# Mutating a minibinder against mannose-6-phosphate isomerase

The surface of interest on this Sphingobacteriaceae mannose-6-phosphate isomerase consists of a helix near the amino terminus, part of a second helix and the neighbouring strands. It mixes aliphatic and aromatic side chains with charged and polar ones. Our starting point is a minibinder of 71 residues.

Target sequence: MRISYKRDLFEEVKAKLALQGFRIASLDQSQPWGGFLLIDEAQSMQFAKMYFKNWKMNQYVSPHLPMKPKILVVEPKRAIAWQYHLRRAEWWQVLVGEVGVITSDNDEEGTLSIKQSNELMELSPGKRHRLVGLKDWAVIAQIWHHVDAQNPSDDHDVVRLNDNFLDKQAI

Starting binder sequence: MSFDDLSPDAKRRVEAARRLYPGYSLALKKNPDGSLTLTITKDPGDKLRVRIDDDQAAWKLADDDDDDDDD

This is the structural model for those sequences.
Amino acid sequence: MRISYKRDLFEEVKAKLALQGFRIASLDQSQPWGGFLLIDEAQSMQFAKMYFKNWKMNQYVSPHLPMKPKILVVEPKRAIAWQYHLRRAEWWQVLVGEVGVITSDNDEEGTLSIKQSNELMELSPGKRHRLVGLKDWAVIAQIWHHVDAQNPSDDHDVVRLNDNFLDKQAI
Amino acid sequence: MSFDDLSPDAKRRVEAARRLYPGYSLALKKNPDGSLTLTITKDPGDKLRVRIDDDQAAWKLADDDDDDDDD
């Protein structure tokens, strides 16, 4: 059952990306919901063309800004904080498995949607969202889309809404 | 299966594996669906299997759905 072990899954994901010619800028396996692999920003357009070329790439308006290309590895039965970003959209593709996504236009959580392998989605600026691990591990490709080149996003552009049970579990 | 029979993309991935895993044994197997499985072996207890598809964005993990614990 090698795929069920977090370490073995991360090693296969690393190998897959490396064999596709990507350099991994950083790797974080310590998140309570799983972890991620950040791809070298110099390869961000290569990454986007591979994973998003048959979707809205003709509408991508900020290719000169950081895309922060990532592969997310999502642990079963875990969830990311309820959050949103003010100055970017995020584009997601489910590569392996399935995930739950809760979205809302306001601070109250909406209904859960299930996203299957090969599905793509956009989380617009201001869209509250929570990524939810289901019964099995999942793998997601992610890029940023800065919707206003004069007001780019960054790593501090996150609003976390303080009812996340994961944030409260530390107590 | 011969290296020369591989698609250009599969060749690039095998060449990348040779660079990333120096000193490992590499073995290719063609799957029934036309994809390839690359097995990268340092020793019997240190194996990594990676599925390689012709579609660059296709993600299939190696066939670990079978429970090795039952064997």
């Amino acid at each position: 059952m090698r795929i069920s072990y977090k370490r073995d899954l991360f090693e296969e994901v690393k190998a897959k990306l490396a064999l596709q010619g990507f350099r991994i800028a950083s790797l974080d396996q310590s998140q309570p919901w799983g972890g991620f692999l950040l791809i070298d920003e110099a390869q961000s357009m290569q990454f986007a063309k591979m994973y998003f070329k048959n979707w809205k790439m003709n509408q991508y308006v900020s290719p000169h800004l950081p895309m922060k290309p990532k592969i997310l590895v999502v642990e079963p039965k875990r969830a990311i904080a309820w959050q949103y970003h003010l100055r970017r959209a995020e584009w997601w593709q489910v590569l392996v498995g399935e995930v739950g996504v809760i979205t809302s236009d306001n601070d109250e959580e909406g209904t859960l949607s299930i996203k299957q392998s090969n599905e793509l989605m956009e989380l617009s600026p201001g869209k509250r969202h929570r990524l939810v691990g289901l019964k099995d591990w999942a793998v997601i490709a992610q890029i940023w889309h800065h919707v206003d080149a004069q007001n780019p996003s960054d790593d501090h552009d996150v609003v976390r809404l303080n009812d996340n049970f994961l944030d409260k579990q530390a107590i | 299966m011969s290296f020369d029979d591989l698609s250009p993309d599969a060749k690039r991935r095998v060449e990348a594996a040779r660079r990333l895993y120096p000193g490992y044994s590499l073995a290719l197997k063609k799957n029934p669906d036309g994809s390839l499985t690359l097995t990268i072996t340092k020793d019997p207890g240190d194996k990594l299997r990676v599925r390689i598809d012709d579609d660059q964005a296709a993600w299939k993990l190696a066939d670990d759905d079978d429970d090795d614990d039952d064997d």

All structures and outcomes here are computed rather than measured, with each effect judged from a predicted interface. Every round mutates the binder that leads at that point, called the running best, and compares the result with it.

## Round 1: Arg13 to Gln

Mutating Arg13 to Gln probably gives tighter binding than the starting design, according to the model. The starting binder cannot be placed reliably on the target, whereas the mutant rests Gln13, in its first helix, against target Leu19. A shorter, uncharged side chain may be easier to accommodate beside leucine. This mutant becomes the running best.

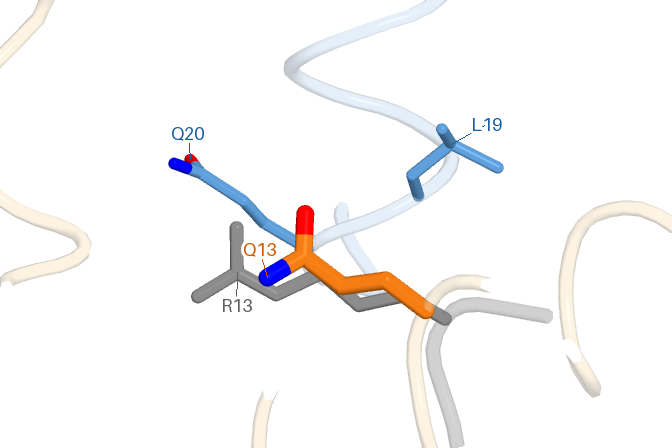
Arg13 to Gln near target Leu19 and Gln20, with the old side chain in gray, the new one in orange and target residues in blue. In every panel, a dashed line is a polar contact in that particular model; the discussion ignores those that don't recur across predictions.

## Round 2: Ala16 to Asn and Leu61 to Phe

According to the prediction, Ala16 to Asn with Leu61 to Phe makes the binder better at holding the target. In the helix, Asn16 keeps alanine's contact with target Leu19 and adds a hydrogen bond to its backbone. In the terminal loop, Phe61 retains leucine's contacts with target Leu9, Glu12 and Val96 and also reaches Val13 and Val139, suggesting that the ring fills this hydrophobic patch more fully. Either mutation could supply the gain, and both are kept.

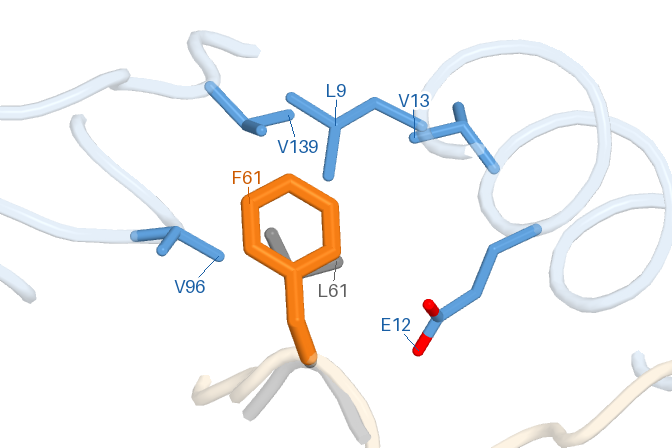
Leu61 to Phe among target Leu9, Glu12, Val13, Val96 and Val139.

## Round 3: Ala57 to Ser and Phe61 to His

Predicted affinity falls sharply following Ala57 to Ser and Phe61 to His. Loop residue 57 still touches target Tyr51 and gains a hydrogen bond to the backbone of target Met50, but His61 holds none of phenylalanine's contacts. The binder shifts: its Trp59 leaves target Leu17 and Ile71, and its Ala62 loses a backbone hydrogen bond to target Glu12. Polar histidine seems a poor match for the hydrophobic patch, although serine may share the blame. Both are discarded.

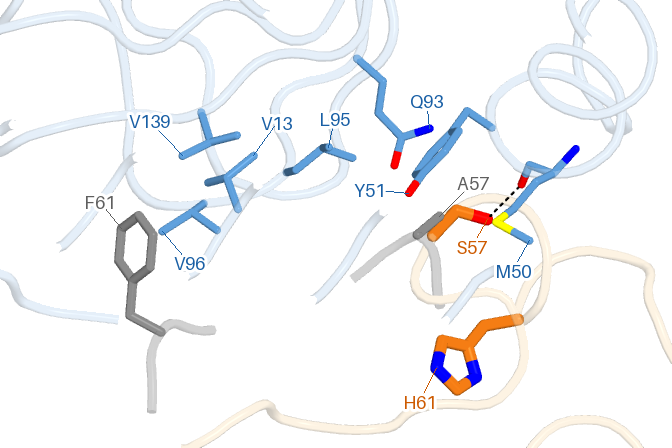
Ala57 to Ser and Phe61 to His, with target residues including Val13, Met50, Tyr51, Val96 and Val139.

## Round 4: Ala17 to Gly and Gln56 to Pro

With Ala17 to Gly and Gln56 to Pro in place, the modelled binder plausibly binds better. Helix position 17 still grazes target Leu19, and loop position 56 keeps its backbone hydrogen bond to target Gln20 and its contact with Met50. Elsewhere, binder Gln13 now meets target Gln20, and binder Leu38 meets target Leu19. Proline restricts the backbone and may steady the loop, though its effect cannot be separated from glycine's. Both carry forward.

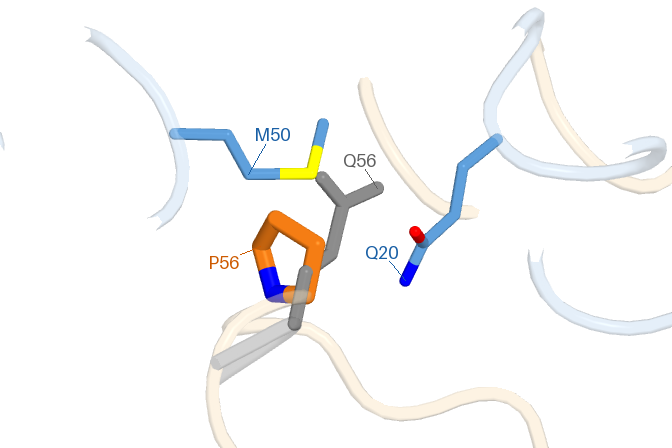
Gln56 to Pro beside target Gln20 and Met50.

## Round 5: Leu48 to Ile and Asp53 to Phe

The change is Leu48 to Ile with Asp53 to Phe, and the predicted effect is a tighter hold. In the third strand, leucine lies against target Glu11 and Ala15, whereas isoleucine only brushes these and Glu12. Loop position 53 skims target Lys16 before and after. Binder Ala58 gains a backbone hydrogen bond to that lysine, while Phe61 loses target Val13. Isoleucine's preference for strands may help, but the contacts offer no clear cause. Both mutations join the running best.

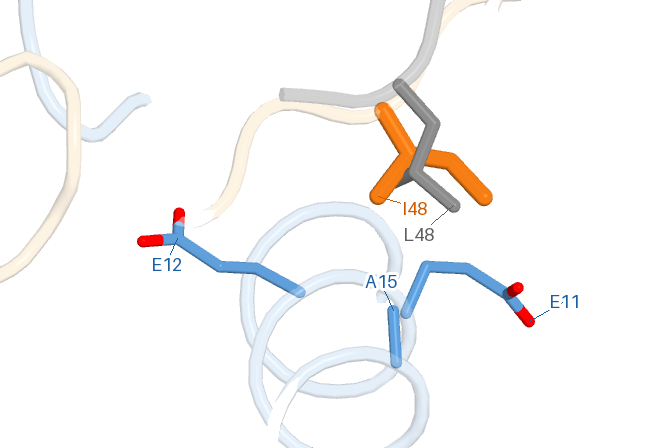
Leu48 to Ile beside target Glu11, Glu12 and Ala15.

## Round 6: Tyr24 to Trp and Leu26 to Tyr

The model suggests that Tyr24 to Trp with Leu26 to Tyr leaves affinity lower than before. Neither position, in a loop and the first strand respectively, makes lasting contact with the target in either form. The contacts do not explain the loss, and the pair is dropped.

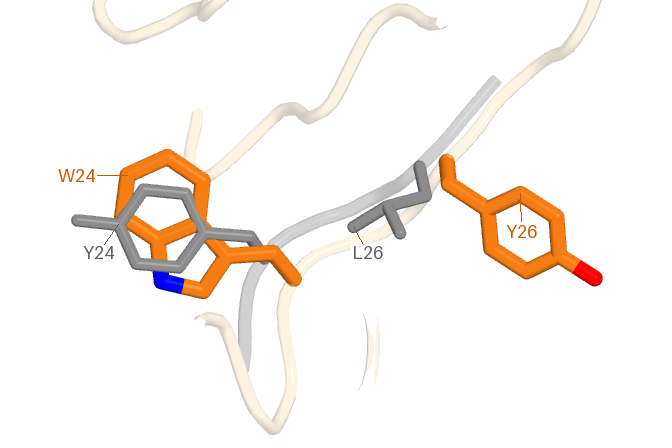
Tyr24 to Trp and Leu26 to Tyr, with no target residue close enough to draw.

## Round 7: Arg51 to Gln and Asp67 to Ile

Arg51 to Gln with Asp67 to Ile yields a predicted complex that is probably looser than the running best. Position 51, in the third strand, keeps its backbone hydrogen bond to target Lys16, and loop position 67 has no stable partner before or after. With no visible cause for the decline, we simply retain the running best.

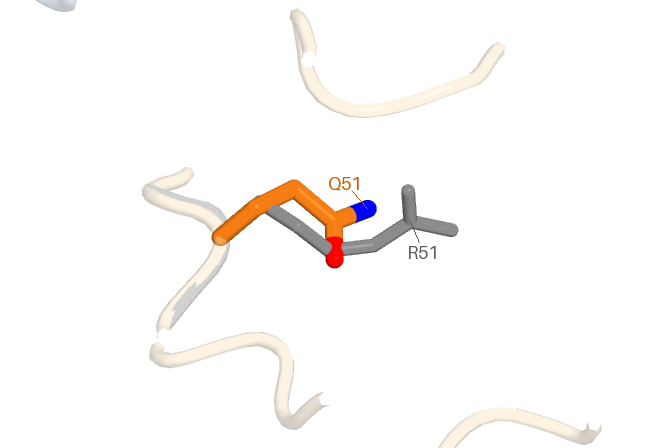
Arg51 to Gln, with no target residue near enough to be shown.

## Round 8: Asp55 to Gly and Asp63 to Leu

By the prediction, Asp55 to Gly with Asp63 to Leu makes the binder far worse at holding the target. Loop position 55 remains unengaged. Unlike the aspartate it replaces, Leu63 lies against target Tyr5, Asp8 and Leu9, and its backbone bonds to Glu12. Other contacts appear too, including a hydrogen bond from binder Asp64 to target Tyr5.

However, binder Val50 loses target Ala15, binder Ala57 loses target Tyr51, and the Pro56 backbone no longer bonds to target Gln20. The new contacts may come at the expense of more valuable ones. Neither mutation is kept.

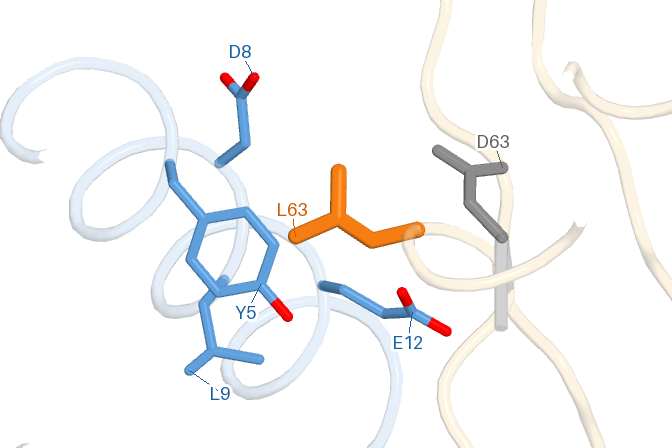
Asp63 to Leu near target Tyr5, Asp8, Leu9 and Glu12, with the old binder laid onto the new pose.

## Round 9: Ile40 to Leu

Computed affinity is roughly maintained following Ile40 to Leu. Neither isomer engages the target steadily from this site in the second strand. Binder Tyr21 gains contact with target Ala15 without evident benefit, and Ile40 stays.

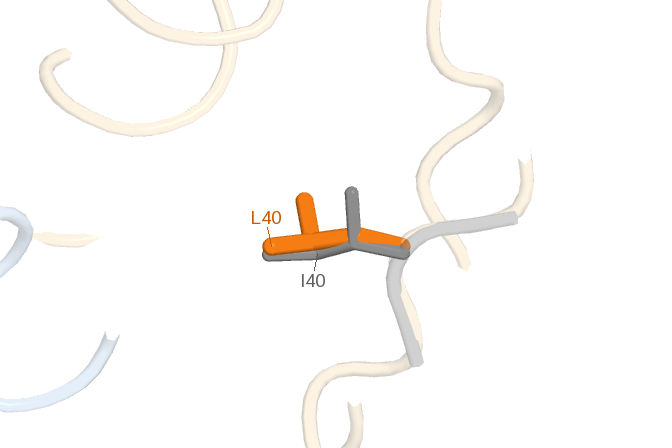
Ile40 to Leu, with no target residue within drawing range.

## Round 10: Asp4 to Ser and Asp43 to Ser

With Asp4 to Ser and Asp43 to Ser, the binder is expected to bind about as well as before. Two negative charges disappear, from a loop and the second strand, but neither site has a consistent target partner in either design. The running best is unchanged.

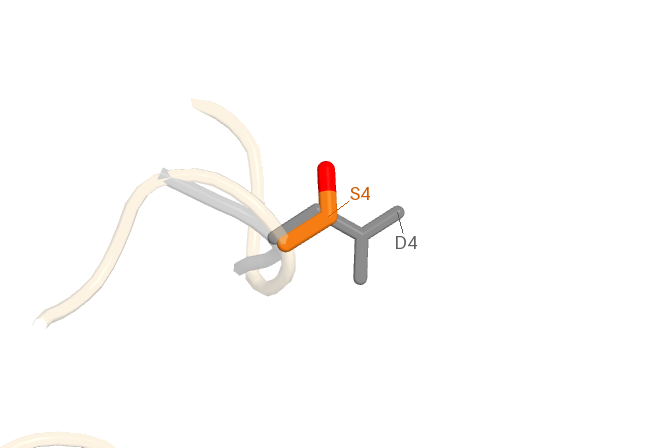
Asp4 to Ser, with no target residue close enough to draw.

## Round 11: Asp4 to Ser and Asp5 to Glu

Pairing Asp4 to Ser with Asp5 to Glu makes the predicted hold neither appreciably tighter nor looser. Old and new residues alike lack steady target contacts, which fits a loop that contributes little to the interface. Neither mutation is adopted.

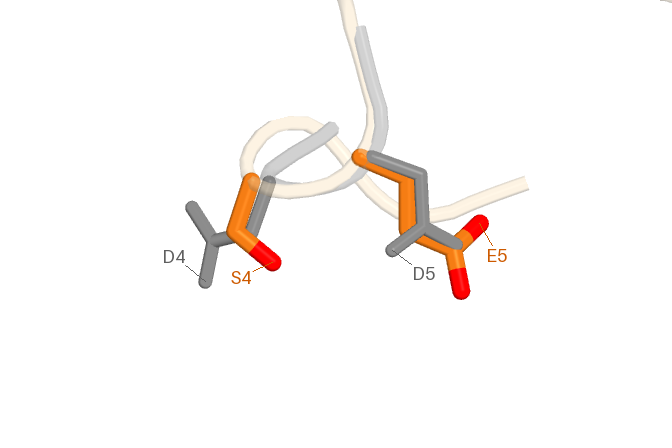
Asp4 to Ser and Asp5 to Glu, with no target residue near enough to be shown.

## Round 12: Asn16 to Phe and Pro56 to Arg

The model suggests that Asn16 to Phe with Pro56 to Arg leaves affinity much lower. Phe16 touches target Leu19 and Gly21, but its ring cannot replace asparagine's hydrogen bond to the Leu19 backbone. Arg56 keeps proline's interactions and also leans on target Gln20, while binder Ala57 loses target Tyr51. The missing hydrogen bond and a more flexible loop are both possible causes. The pair is rejected.

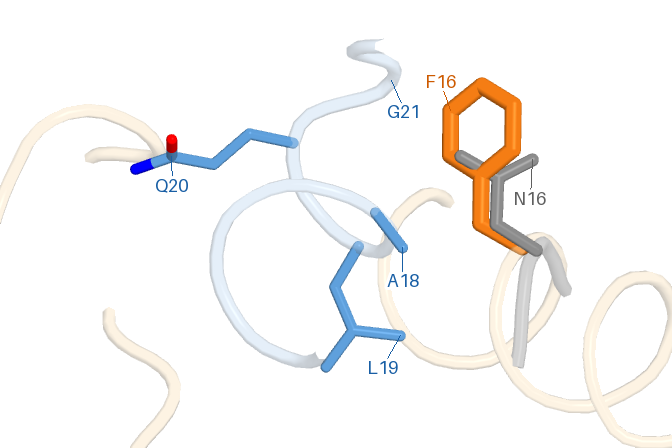
Asn16 to Phe beside target Ala18, Leu19, Gln20 and Gly21.

## Round 13: Asn16 to Phe and Pro56 to Gln

Asn16 to Phe with Pro56 to Gln is probably far looser than the running best, as modelled. Phe16 again gives up the hydrogen bond, while Gln56 preserves the interactions with target Gln20 and Met50. Suspicion falls on phenylalanine, but both Phe16 variants also remove proline, so neither isolates the cause. Asn16 and Pro56 remain.

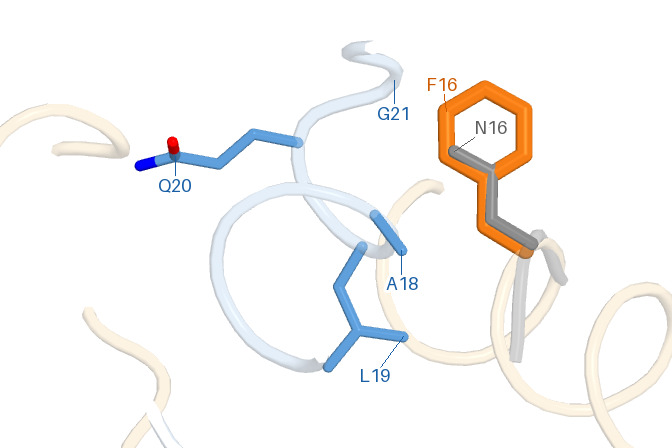
Asn16 to Phe in this variant, with target Ala18 through Gly21.

## Round 14: Ile48 to Tyr and Lys60 to Tyr

According to the prediction, Ile48 to Tyr with Lys60 to Tyr makes the binder much worse at holding the target. Tyr48 presses on target Glu11 but gives up light contacts with Glu12 and Ala15. In the loop, Tyr60 loses lysine's glancing contacts with target Glu12 and Val96. Although binder Ile40 reaches target Leu19 and Phe61 regains target Val13, the Ala62 backbone loses its bond to target Glu12. Losing that bond and a positive charge near the glutamate may outweigh the gains. Both tyrosines are discarded.

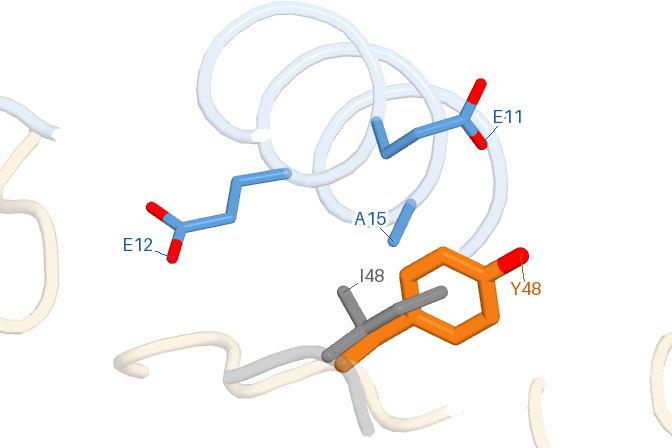
Ile48 to Tyr beside target Glu11, Glu12 and Ala15.

## Round 15: Ala58 to Asp and Asp63 to Gln

Predicted affinity holds about level following Ala58 to Asp and Asp63 to Gln. Position 58 loses its backbone hydrogen bond to target Lys16 and only skims that residue and Asn118. Position 63, previously unengaged, gains a backbone bond to target Glu12. These changes in the loop may offset each other, and the running best stands.

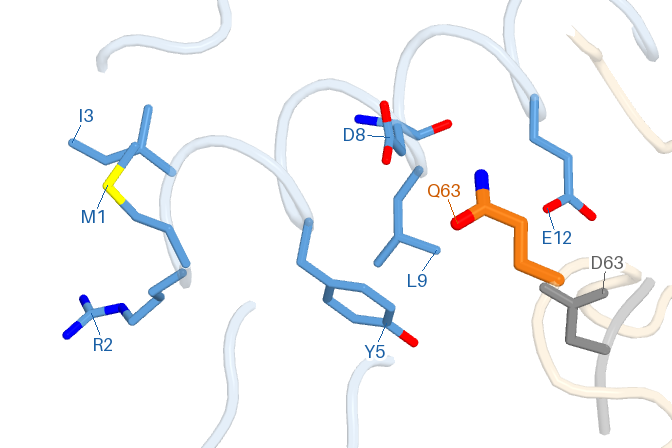
Asp63 to Gln, with target residues including Tyr5, Asp8, Leu9 and Glu12.

## Round 16: Asn16 to Asp and Trp59 to Tyr

With Asn16 to Asp and Trp59 to Tyr in place, the binder is expected to bind far worse. It can no longer be positioned reliably, so its contacts are unknown. In the running best, Trp59 extends from the loop to target Val13, Lys16, Leu17, Tyr51, Ile71, Leu95, Val96 and Val139, and hydrogen bonds to Tyr51. The smaller tyrosine may underfill this pocket, while aspartate lacks asparagine's hydrogen bond donor. Either could be decisive, and neither is kept.

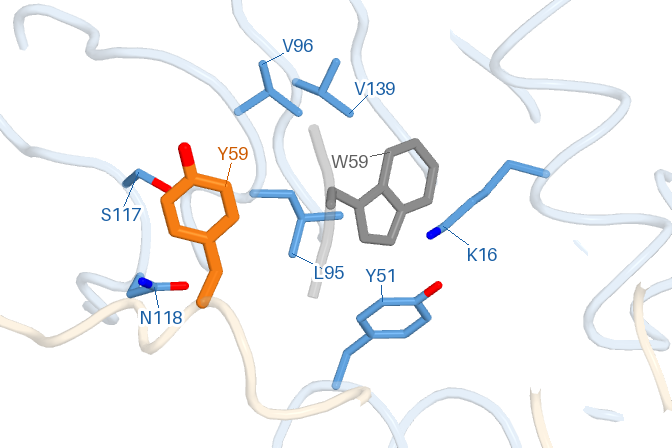
Trp59 to Tyr, laid onto the earlier design's pose, with target residues including Lys16, Tyr51, Leu95, Val96 and Val139.

## Round 17: Leu20 to Ala and Asp55 to Asn

The change is Leu20 to Ala with Asp55 to Asn, and the computed hold is tighter. In the helix, leucine rests against target Ala18, which alanine only grazes, and loop position 55 stays without a regular partner. Binder Tyr21 now meets target Ala15 and binder Ile52 meets target Leu19, although Trp59 loses its hydrogen bond to target Tyr51. A smaller side chain may let its neighbours settle closer, but removing the charge could also contribute. Both are kept.

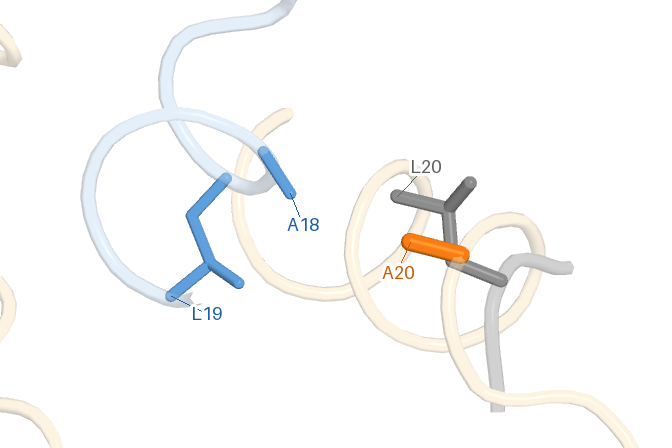
Leu20 to Ala beside target Ala18 and Leu19.

## The resulting design

The design from round 17 is the overall best, with a confidently modelled interface and far better predicted binding than the start. It carries Gln13, Asn16, Gly17, Ala20, Ile48, Phe53, Asn55, Pro56 and Phe61.

Final binder sequence: MSFDDLSPDAKRQVENGRRAYPGYSLALKKNPDGSLTLTITKDPGDKIRVRIFDNPAAWKFADDDDDDDDD

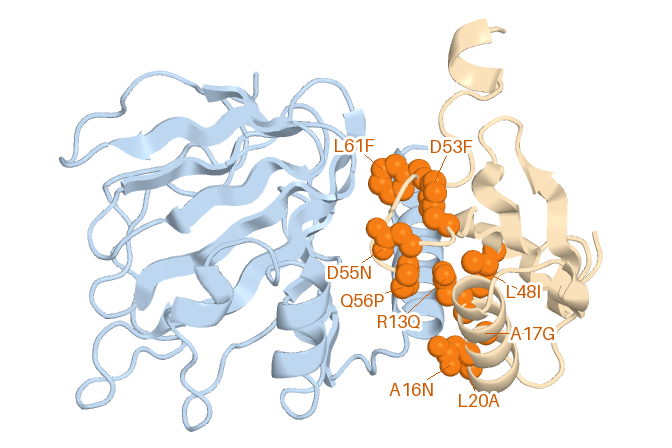
The final complex, with the target in pale blue, the binder in pale orange and side chains that differ from the start as orange spheres.

## What this target wants from a binder

The predictions favor large aromatic side chains between the target's amino-terminal helix and its strands. Binder Trp59 occupies the pocket around target Val13, Leu17, Ile71 and Leu95, while binder Phe61 covers target Leu9, Val96, Trp137 and Val139.

They also favor surrounding target Leu19 with the binder's aliphatic Leu38, Val50 and Ile52 and its neutral amides Gln13 and Asn16, the latter bonding to the target backbone. The binder's own backbone supplies hydrogen bonds from positions 51 and 58 to target Lys16, from 56 to Gln20 and from 62 to Glu12. Proline at 56, isoleucine at 48 and alanine at 20 appear to suit this arrangement, though none is tested alone.

The mutations to avoid are likewise inferred from pairs: a polar ring at binder position 61, a smaller ring at 59, an aromatic or acidic residue at 16, and tyrosines at 48 and 60. The predictions also disfavor gaining contacts at the edge of the site, as Leu63 does, when established packing and backbone hydrogen bonds are lost in exchange.